Side-chain edits to a minibinder against an Anaeromyxobacter SCP2 domain-containing protein

The target is an SCP2 domain-containing protein from Anaeromyxobacter, or possibly one domain of it, with the sequence: MRFGSREWIDAVIAALNRQADLSSALAGLGGDAAFVVEAERPVWPADVAAYARHARGRVVDWRFLDDPDDILELEPAYVVRAPYGAWKGLFNGADPVKAALSGRVRVEGDLEGLVRRSGYRYVVDAALAAVATEFP

The site is largely acidic. Target Asp67, Asp69, Asp70, Glu73 and Glu75 flank Leu72, while a second stretch runs from Leu101, Ser102 and Gly103 to Glu108, Asp110 and Glu112. Target Arg81 and Arg106, both on strands, add positive charge.

The starting design is a helical minibinder of 85 residues: MDLKKLSLEELEKLVNAALEIFEKAVEKAKSKKEVKKIEEEKKKKMRGIREKLNDEQRKAARKAQRKFEEKMYKKRMKKKKKKKQ

Computed backbone of the complex, before any changes:
């Protein structure tokens, strides 16, 4: 499946929702999340933004945002923004703390609270490993 | 004040001025609890402004706020880098 496609996101969310630890990983987030894959030409020609809603320890809905600036209207608990190459690097095992310190990955929200919930990264990594991903 | 009479340029200046007030308050904050409170007040204020705008203005205001916040993020990253030296 192509990274960032509707089919890929559906598969990732299904894999996340199968993780037994997802509920506890989400318990402290307090709200929804938005993700922005920023353009890097020629491979990733335009920004792609997605908004994911969670309730009762599960991801219950998601959609693309036509305009990433709409995130301000939705007021999610967390926003993660990064160029395409940074997302690909994170998927391939790059250190997310290094990426955030360099400024390539920007996080809006309680990052310190998220880091204290170390199980969240394990849950996400397990879900991503369950999905066959093709990077363009 | 009727915000719908503002040009897009005037609106951007208003948005930046409002955001600057909150950015300075965050710089002075002494705790994470204070920062969270200031950020909630900012969300409420900026939502209140956007609700008084027409569709074109509302889109411009969102763009202006994102541009401002990206600039402040870059400034904070430069500051952290200098502290490590």
């Amino acid at each position: 499946m192509r990274f960032g496609s509707r089919e890929w996101i559906d598969a990732v969310i299904a894999a996340l929702n199968r993780q037994a630890d997802l509920s506890s990983a989400l318990a402290g987030l307090g709200g929804d999340a938005a993700f922005v894959v920023e353009a890097e030409r020629p491979v990733w020609p335009a920004d792609v933004a997605a908004y994911a809603r969670h309730a009762r320890g599960r991801v219950v809905d998601w959609r693309f945002l036509d305009d990433p600036d709409d995130i301000l209207e939705l007021e999610p608990a967390y926003v993660v923004r990064a160029p395409y190459g940074a997302w690909k690097g994170l998927f391939n095992g790059a250190d997310p703390v290094k990426a955030a310190l360099s400024g390539r990955v920007r996080v809006e929200g309680d990052l310190e609270g998220l880091v204290r919930r170390s199980g969240y990264r394990y849950v996400v990594d397990a879900a991503l490993a369950a999905v066959a991903t093709e990077f363009p | 004040m009727d915000l719908k009479k503002l040009s897009l340029e005037e609106l951007e200046k208003l948005v930046n001025a409002a955001l600057e007030i909150f950015e300075k308050a965050v710089e002075k904050a002494k705790s994470k609890k204070e920062v969270k409170k200031i950020e909630e007040e900012k969300k409420k204020k900026m939502r209140g402004i956007r609700e008084k705008l027409n569709d074109e203005q509302r889109k411009a205001a969102r763009k202006a706020q994102r541009k401002f916040e990206e600039k402040m993020y870059k400034k904070r990253m430069k500051k952290k880098k200098k502290k490590k030296q």

All structures and binding effects here are model predictions, not experimental findings. Each round edits the reference, meaning the best design so far, and edited residues always belong to the binder.

In round 1, with asparagine in place of Lys36, the binder is predicted to bind about as before. This helix 2 position loses its salt bridge to target Asp110, but binder Lys32 picks up that partner and may compensate. The edit is not kept.

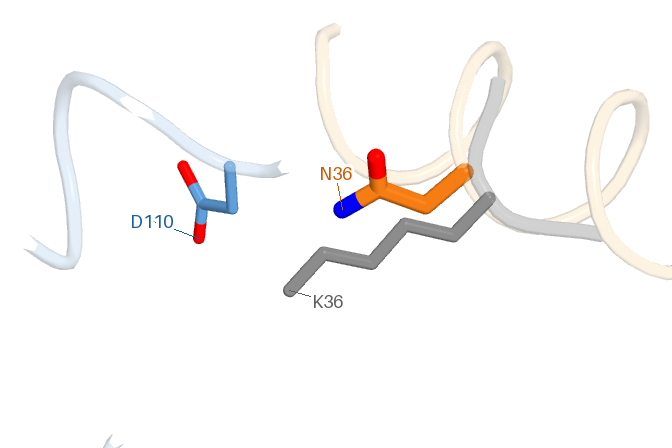
Asparagine in place of Lys36 near target Asp110, with the old side chain gray, the new one orange and the target blue. These views use one predicted model apiece and draw its polar contacts as dashes; the description keeps to bonds found in a majority of the models.

Round 2 introduces tyrosine in place of Arg50 and aspartate in place of Glu70, leaving predicted affinity about unchanged. On helix 2, tyrosine still rests against target Glu73 but loses arginine's salt bridge to it and hydrogen bond to the target Leu72 backbone. On helix 3, aspartate preserves the pairing with target Arg106. The reference stands.

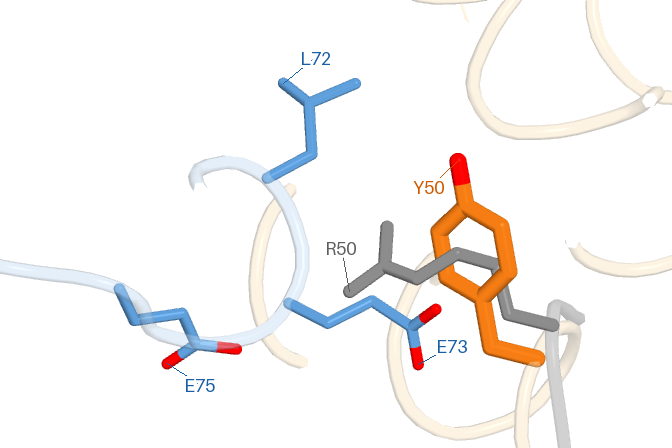
Tyrosine in place of Arg50, with target Leu72, Glu73 and Glu75.

In round 3, the variant with methionine in place of Gln65 is predicted to bind far worse than the reference and is not kept. Glutamine, on helix 3, lies against target Leu72, and the variant cannot be placed reliably on the target. Methionine would ordinarily suit a leucine neighbor, so this contact does not explain the loss.

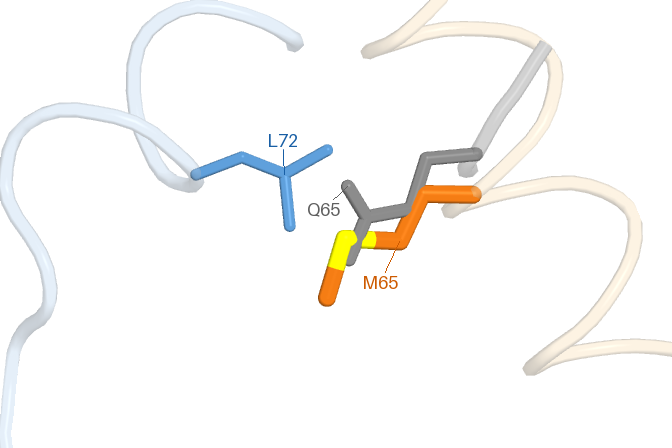
Methionine in place of Gln65, with target Leu72.

The round 4 variant, with threonine in place of Ser7, aspartate in place of Glu27 and glutamine in place of Met77, is predicted to bind better and becomes the reference. Positions 7 (loop) and 27 (helix 1) make no lasting target contact. On helix 3, methionine's packing against target Gly103 gives way to light contact with Leu101, Ser102 and Gly103. An amide may suit the backbone there, but no edit can be credited alone.

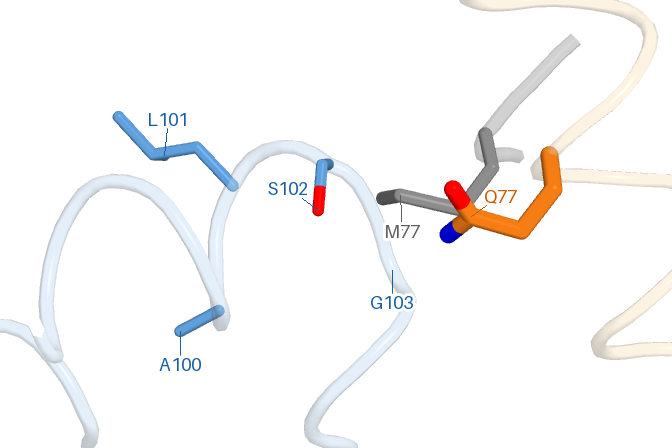
Glutamine in place of Met77, with target Ala100 through Gly103.

In round 5, methionine in place of Gln65 with glutamate in place of Tyr73 is computed to be a strongly affinity-reducing change. In the reference, Tyr73 on helix 3 hydrogen-bonds to the target Gly103 backbone and leans on target Arg106. The discarded variant has no dependable binding mode, which the methionine alone could account for.

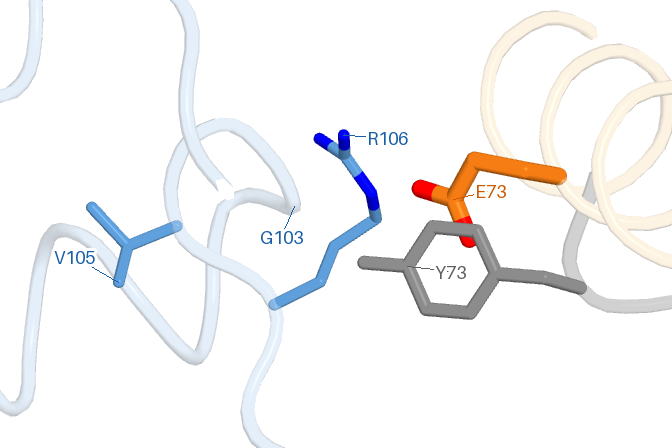
Glutamate in place of Tyr73, with target Gly103, Val105 and Arg106.

After round 6 puts tyrosine in place of Lys36 and glutamine in place of Tyr73, the binder is predicted to bind more loosely. Position 36 trades its salt bridge with target Asp110 for a hydrogen bond and packing. Glutamine still meets target Arg106 but misses the Gly103 backbone, perhaps for lack of reach, and binder Glu70 loses its bridge to Arg106. Neither edit is kept.

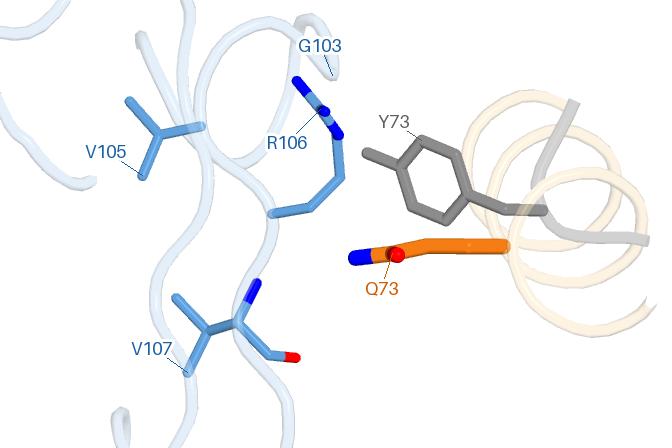
Glutamine in place of Tyr73, with target Gly103, Val105, Arg106 and Val107.

Round 7 introduces serine in place of Lys43 and glutamate in place of Arg66, sharply decreasing predicted affinity. Lys43, on helix 2, only grazes target Glu75 and Pro76, whereas Arg66, on helix 3, lies against target Asp69 and Arg81 and pairs with Glu108. The variant finds no convincing placement and is dropped. Although target Arg81 and Arg106 are close, the nearby acids may repel a glutamate.

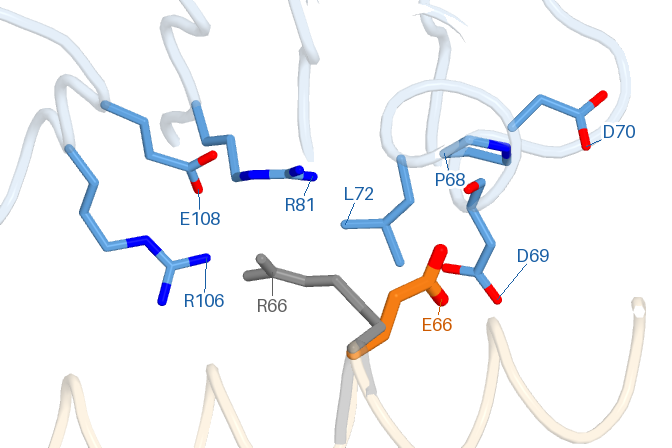
Glutamate in place of Arg66, overlaid on the earlier design's pose, with target Asp69, Arg81, Arg106 and Glu108.

In round 8, the variant with glutamine in place of Lys32 is expected to bind about as well as the reference, which stays. Packing against target Glu112 replaces a salt bridge to it, suggesting that the charge at this helix 2 position is dispensable.

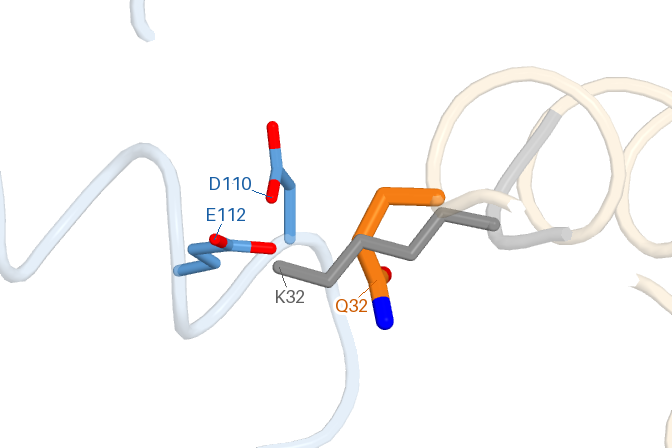
Glutamine in place of Lys32, with target Asp110 and Glu112.

The round 9 variant, arginine in place of Lys63, is a keeper, with better predicted binding. Lysine at this helix 3 position only brushes target Asp69, while arginine forms a salt bridge. Its longer reach and broad guanidinium group probably engage the carboxylate more readily.

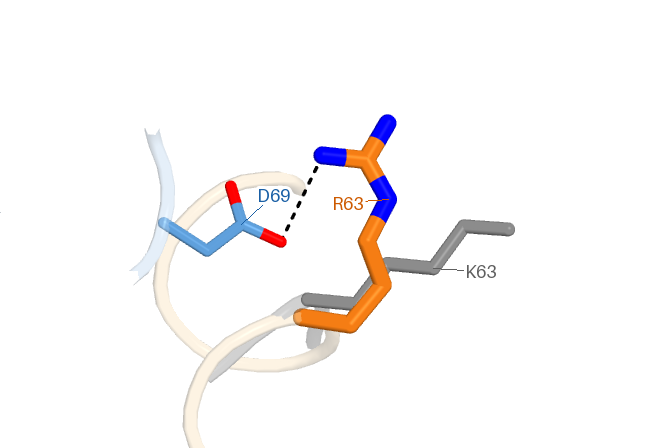
Arginine in place of Lys63, with target Asp69.

In round 10, aspartate in place of Glu69 is modelled as an affinity-reducing change and is set aside. Glutamate, on helix 3, lightly touches target Leu72 and Arg106, and the shorter acid makes no stable contact. Glutamate's reach may therefore matter despite the faint contacts.

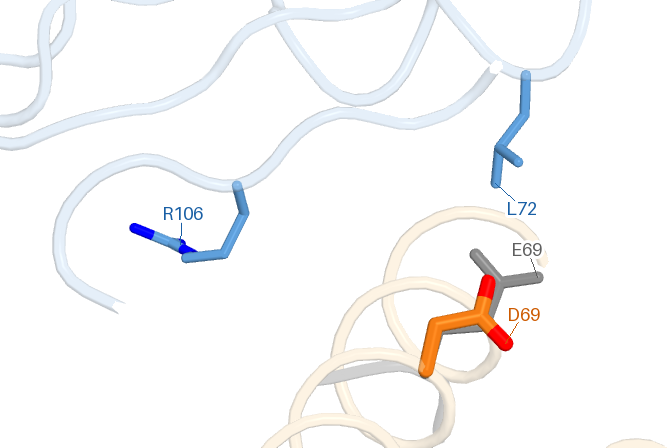
Aspartate in place of Glu69, with target Leu72 and Arg106.

After round 11 puts glutamine in place of Lys43 and tryptophan in place of both Arg47 and Arg62, the binder is expected to bind far more loosely. In the reference, Arg47 on helix 2 pairs with target Glu75, which Lys43 skims, and Arg62 on helix 3 bridges target Asp70 and Glu73. Bulky, neutral indoles cannot form these ion pairs, which may be why no reliable complex emerges. The reference is retained.

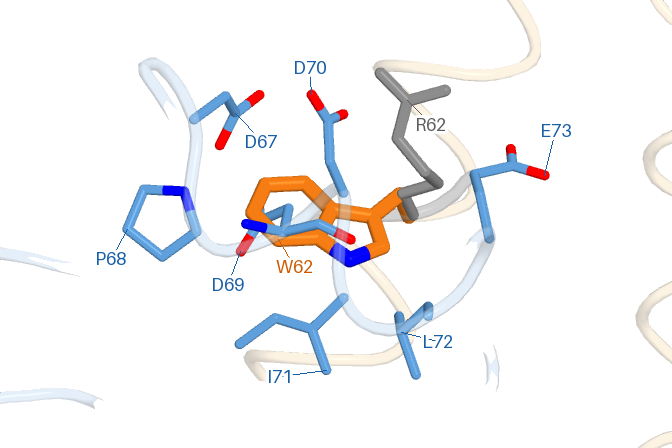
Tryptophan in place of Arg62, overlaid on the earlier design's pose, with target Asp67 through Glu73.

Round 12 introduces histidine in place of Arg62 and phenylalanine in place of Tyr73, greatly decreasing computed affinity. The variant has no settled placement and is rejected. Histidine is short and mostly neutral, an unlikely partner for target Asp70 and Glu73, while phenylalanine lacks the hydroxyl for bonding to target Gly103. Either edit could be responsible.

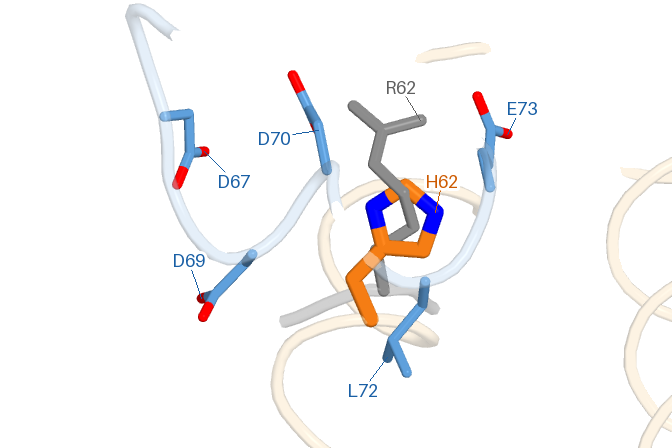
Histidine in place of Arg62, with target Asp67, Asp69, Asp70, Leu72 and Glu73.

In round 13, the variant with proline in place of Ile21 and aspartate in place of Glu70 is predicted to bind better than the reference and replaces it. Aspartate forms a salt bridge with target Arg106, which the glutamate by now scarcely touches. Binder Arg62 gains a bridge to target Asp67 and binder Arg58 settles against target Glu73, though binder Arg50 loses its backbone hydrogen bond. Proline, without target contact, might reshape helix 1, but the two effects cannot be separated.

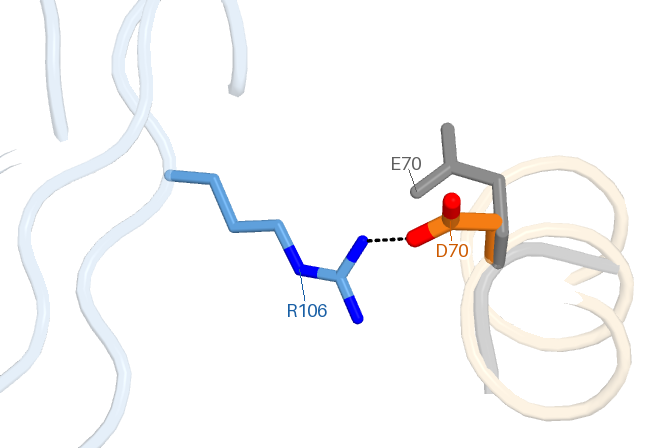
Aspartate in place of Glu70, with target Arg106.

The round 14 variant, with glutamate in place of Leu14 and tyrosine in place of Arg50, is dropped for much weaker predicted binding. Position 14, on helix 1, stays off the interface. Position 50 loses its salt bridge to target Glu73, and binder Arg62 loses its link to target Asp67.

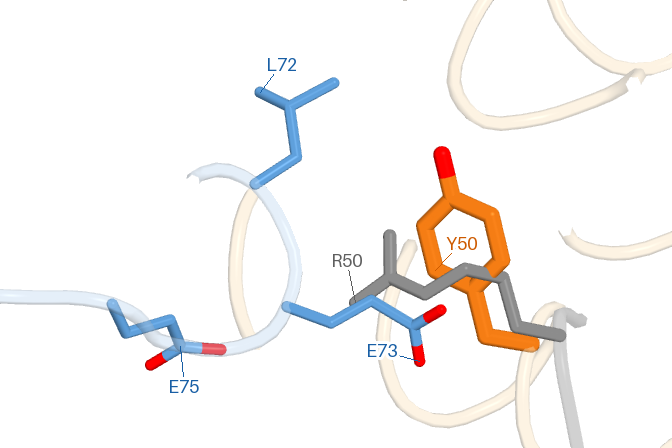
Tyrosine in place of Arg50, beside target Leu72, Glu73 and Glu75.

In round 15, tyrosine in place of Arg50 alone is computed to be strongly affinity-reducing and is not kept. Packing against target Glu73 survives, so the missing salt bridge is the probable cause. The neutral result in round 2 suggests that the cost depends on the background, or was offset there by the accompanying aspartate.

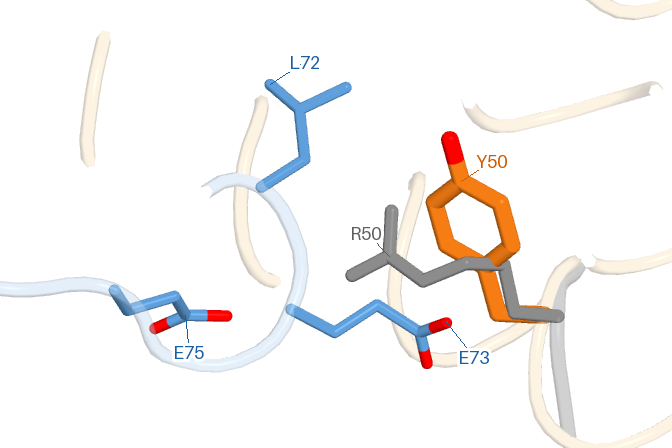
Tyrosine in place of Arg50, near target Leu72, Glu73 and Glu75.

After round 16 puts tyrosine in place of Arg50, glutamine in place of Lys52 and glutamate in place of Asp55, the binder is predicted to bind more loosely, and the reference stays. The bridge from position 50 to target Glu73 is again absent. Positions 52 (helix 2) and 55 (helix 3) do not engage the target, so the milder loss has no clear explanation.

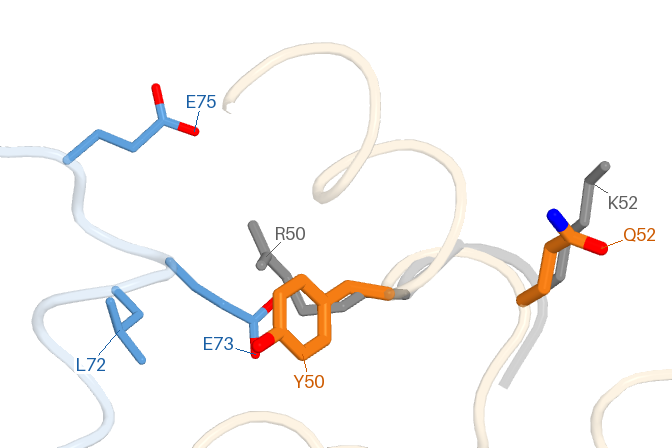
Tyrosine in place of Arg50 and glutamine in place of Lys52, with target Leu72, Glu73 and Glu75.

Round 17 introduces tyrosine in place of Arg50, valine in place of Ala64 and leucine in place of Met72, greatly decreasing predicted affinity. Neither helix 3 edit contacts the target persistently. Besides the lost bridge at position 50, binder Arg58 and Arg66 stop packing against target Glu73 and Arg81, respectively. The edits are discarded.

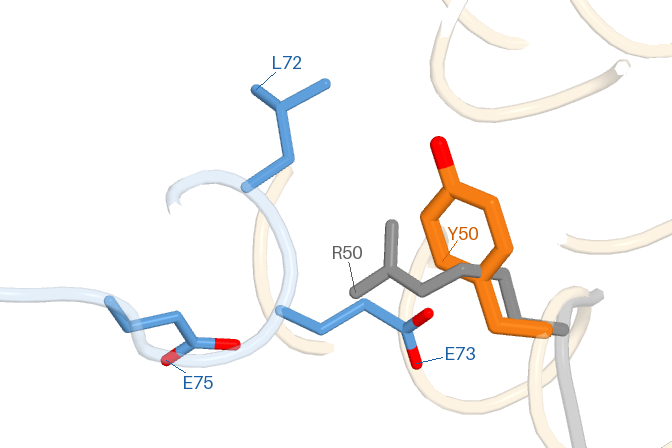
Tyrosine in place of Arg50, alongside target Leu72, Glu73 and Glu75.

In round 18, the variant with glutamate in place of Lys32, alanine in place of Arg62 and leucine in place of Gln65 is expected to bind far worse than the reference, and its placement is uncertain. Glutamate reverses a charge paired with target Asp110 and Glu112, alanine removes the bridges to target Asp67, Asp70 and Glu73, and leucine changes the partner of target Leu72. Any of these may contribute, and none is kept.

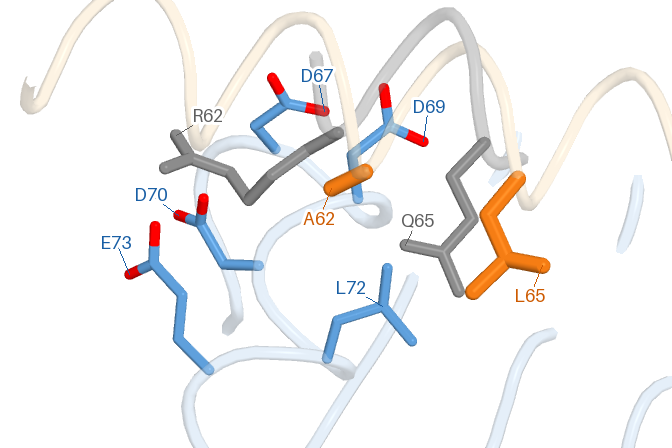
Alanine in place of Arg62 and leucine in place of Gln65, with target Asp67, Asp69, Asp70, Leu72 and Glu73.

The best design is that of round 13, carrying Thr7, Pro21, Asp27, Arg63, Asp70 and Gln77. It has a confidently modelled interface and is predicted to bind far better than the start: MDLKKLTLEELEKLVNAALEPFEKAVDKAKSKKEVKKIEEEKKKKMRGIREKLNDEQRKAARRAQRKFEDKMYKKRQKKKKKKKQ

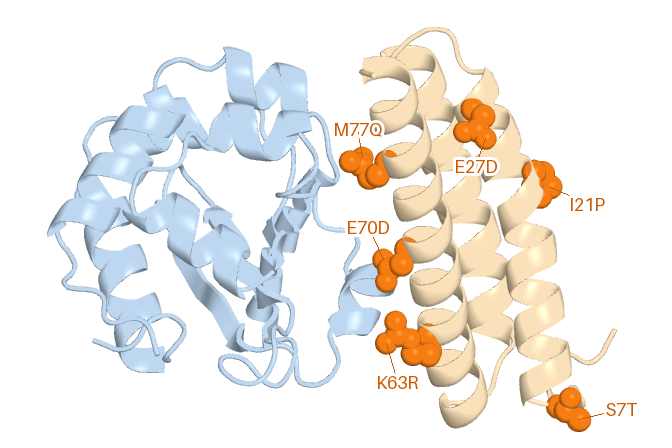
The final complex, with the target pale blue, the binder pale orange and side chains that differ from the start as orange spheres.

The predictions favor long, positive side chains on the binder facing the target's acidic stretch: Arg47 at target Glu75, Arg50 and Arg58 at target Glu73, Arg62 at target Asp67, Asp70 and Glu73, and Arg63 at target Asp69. Single edits support Arg50 and Arg63 most directly. Along helix 3, the predictions favor glutamine at 65 against target Leu72, arginine at 66 toward target Glu108, glutamate at 69, and an acid at 70 paired with target Arg106. Binder Tyr73 and Gln77 supply hydrogen bonds to the target backbone at Gly103 and Ser102, while binder Lys32 and Lys36 each tolerate a neutral amide. The predictions disfavor methionine at 65, a shorter acid at 69 and tyrosine at 50, as well as every tested combination that replaces binder Arg62, Arg66 or Tyr73.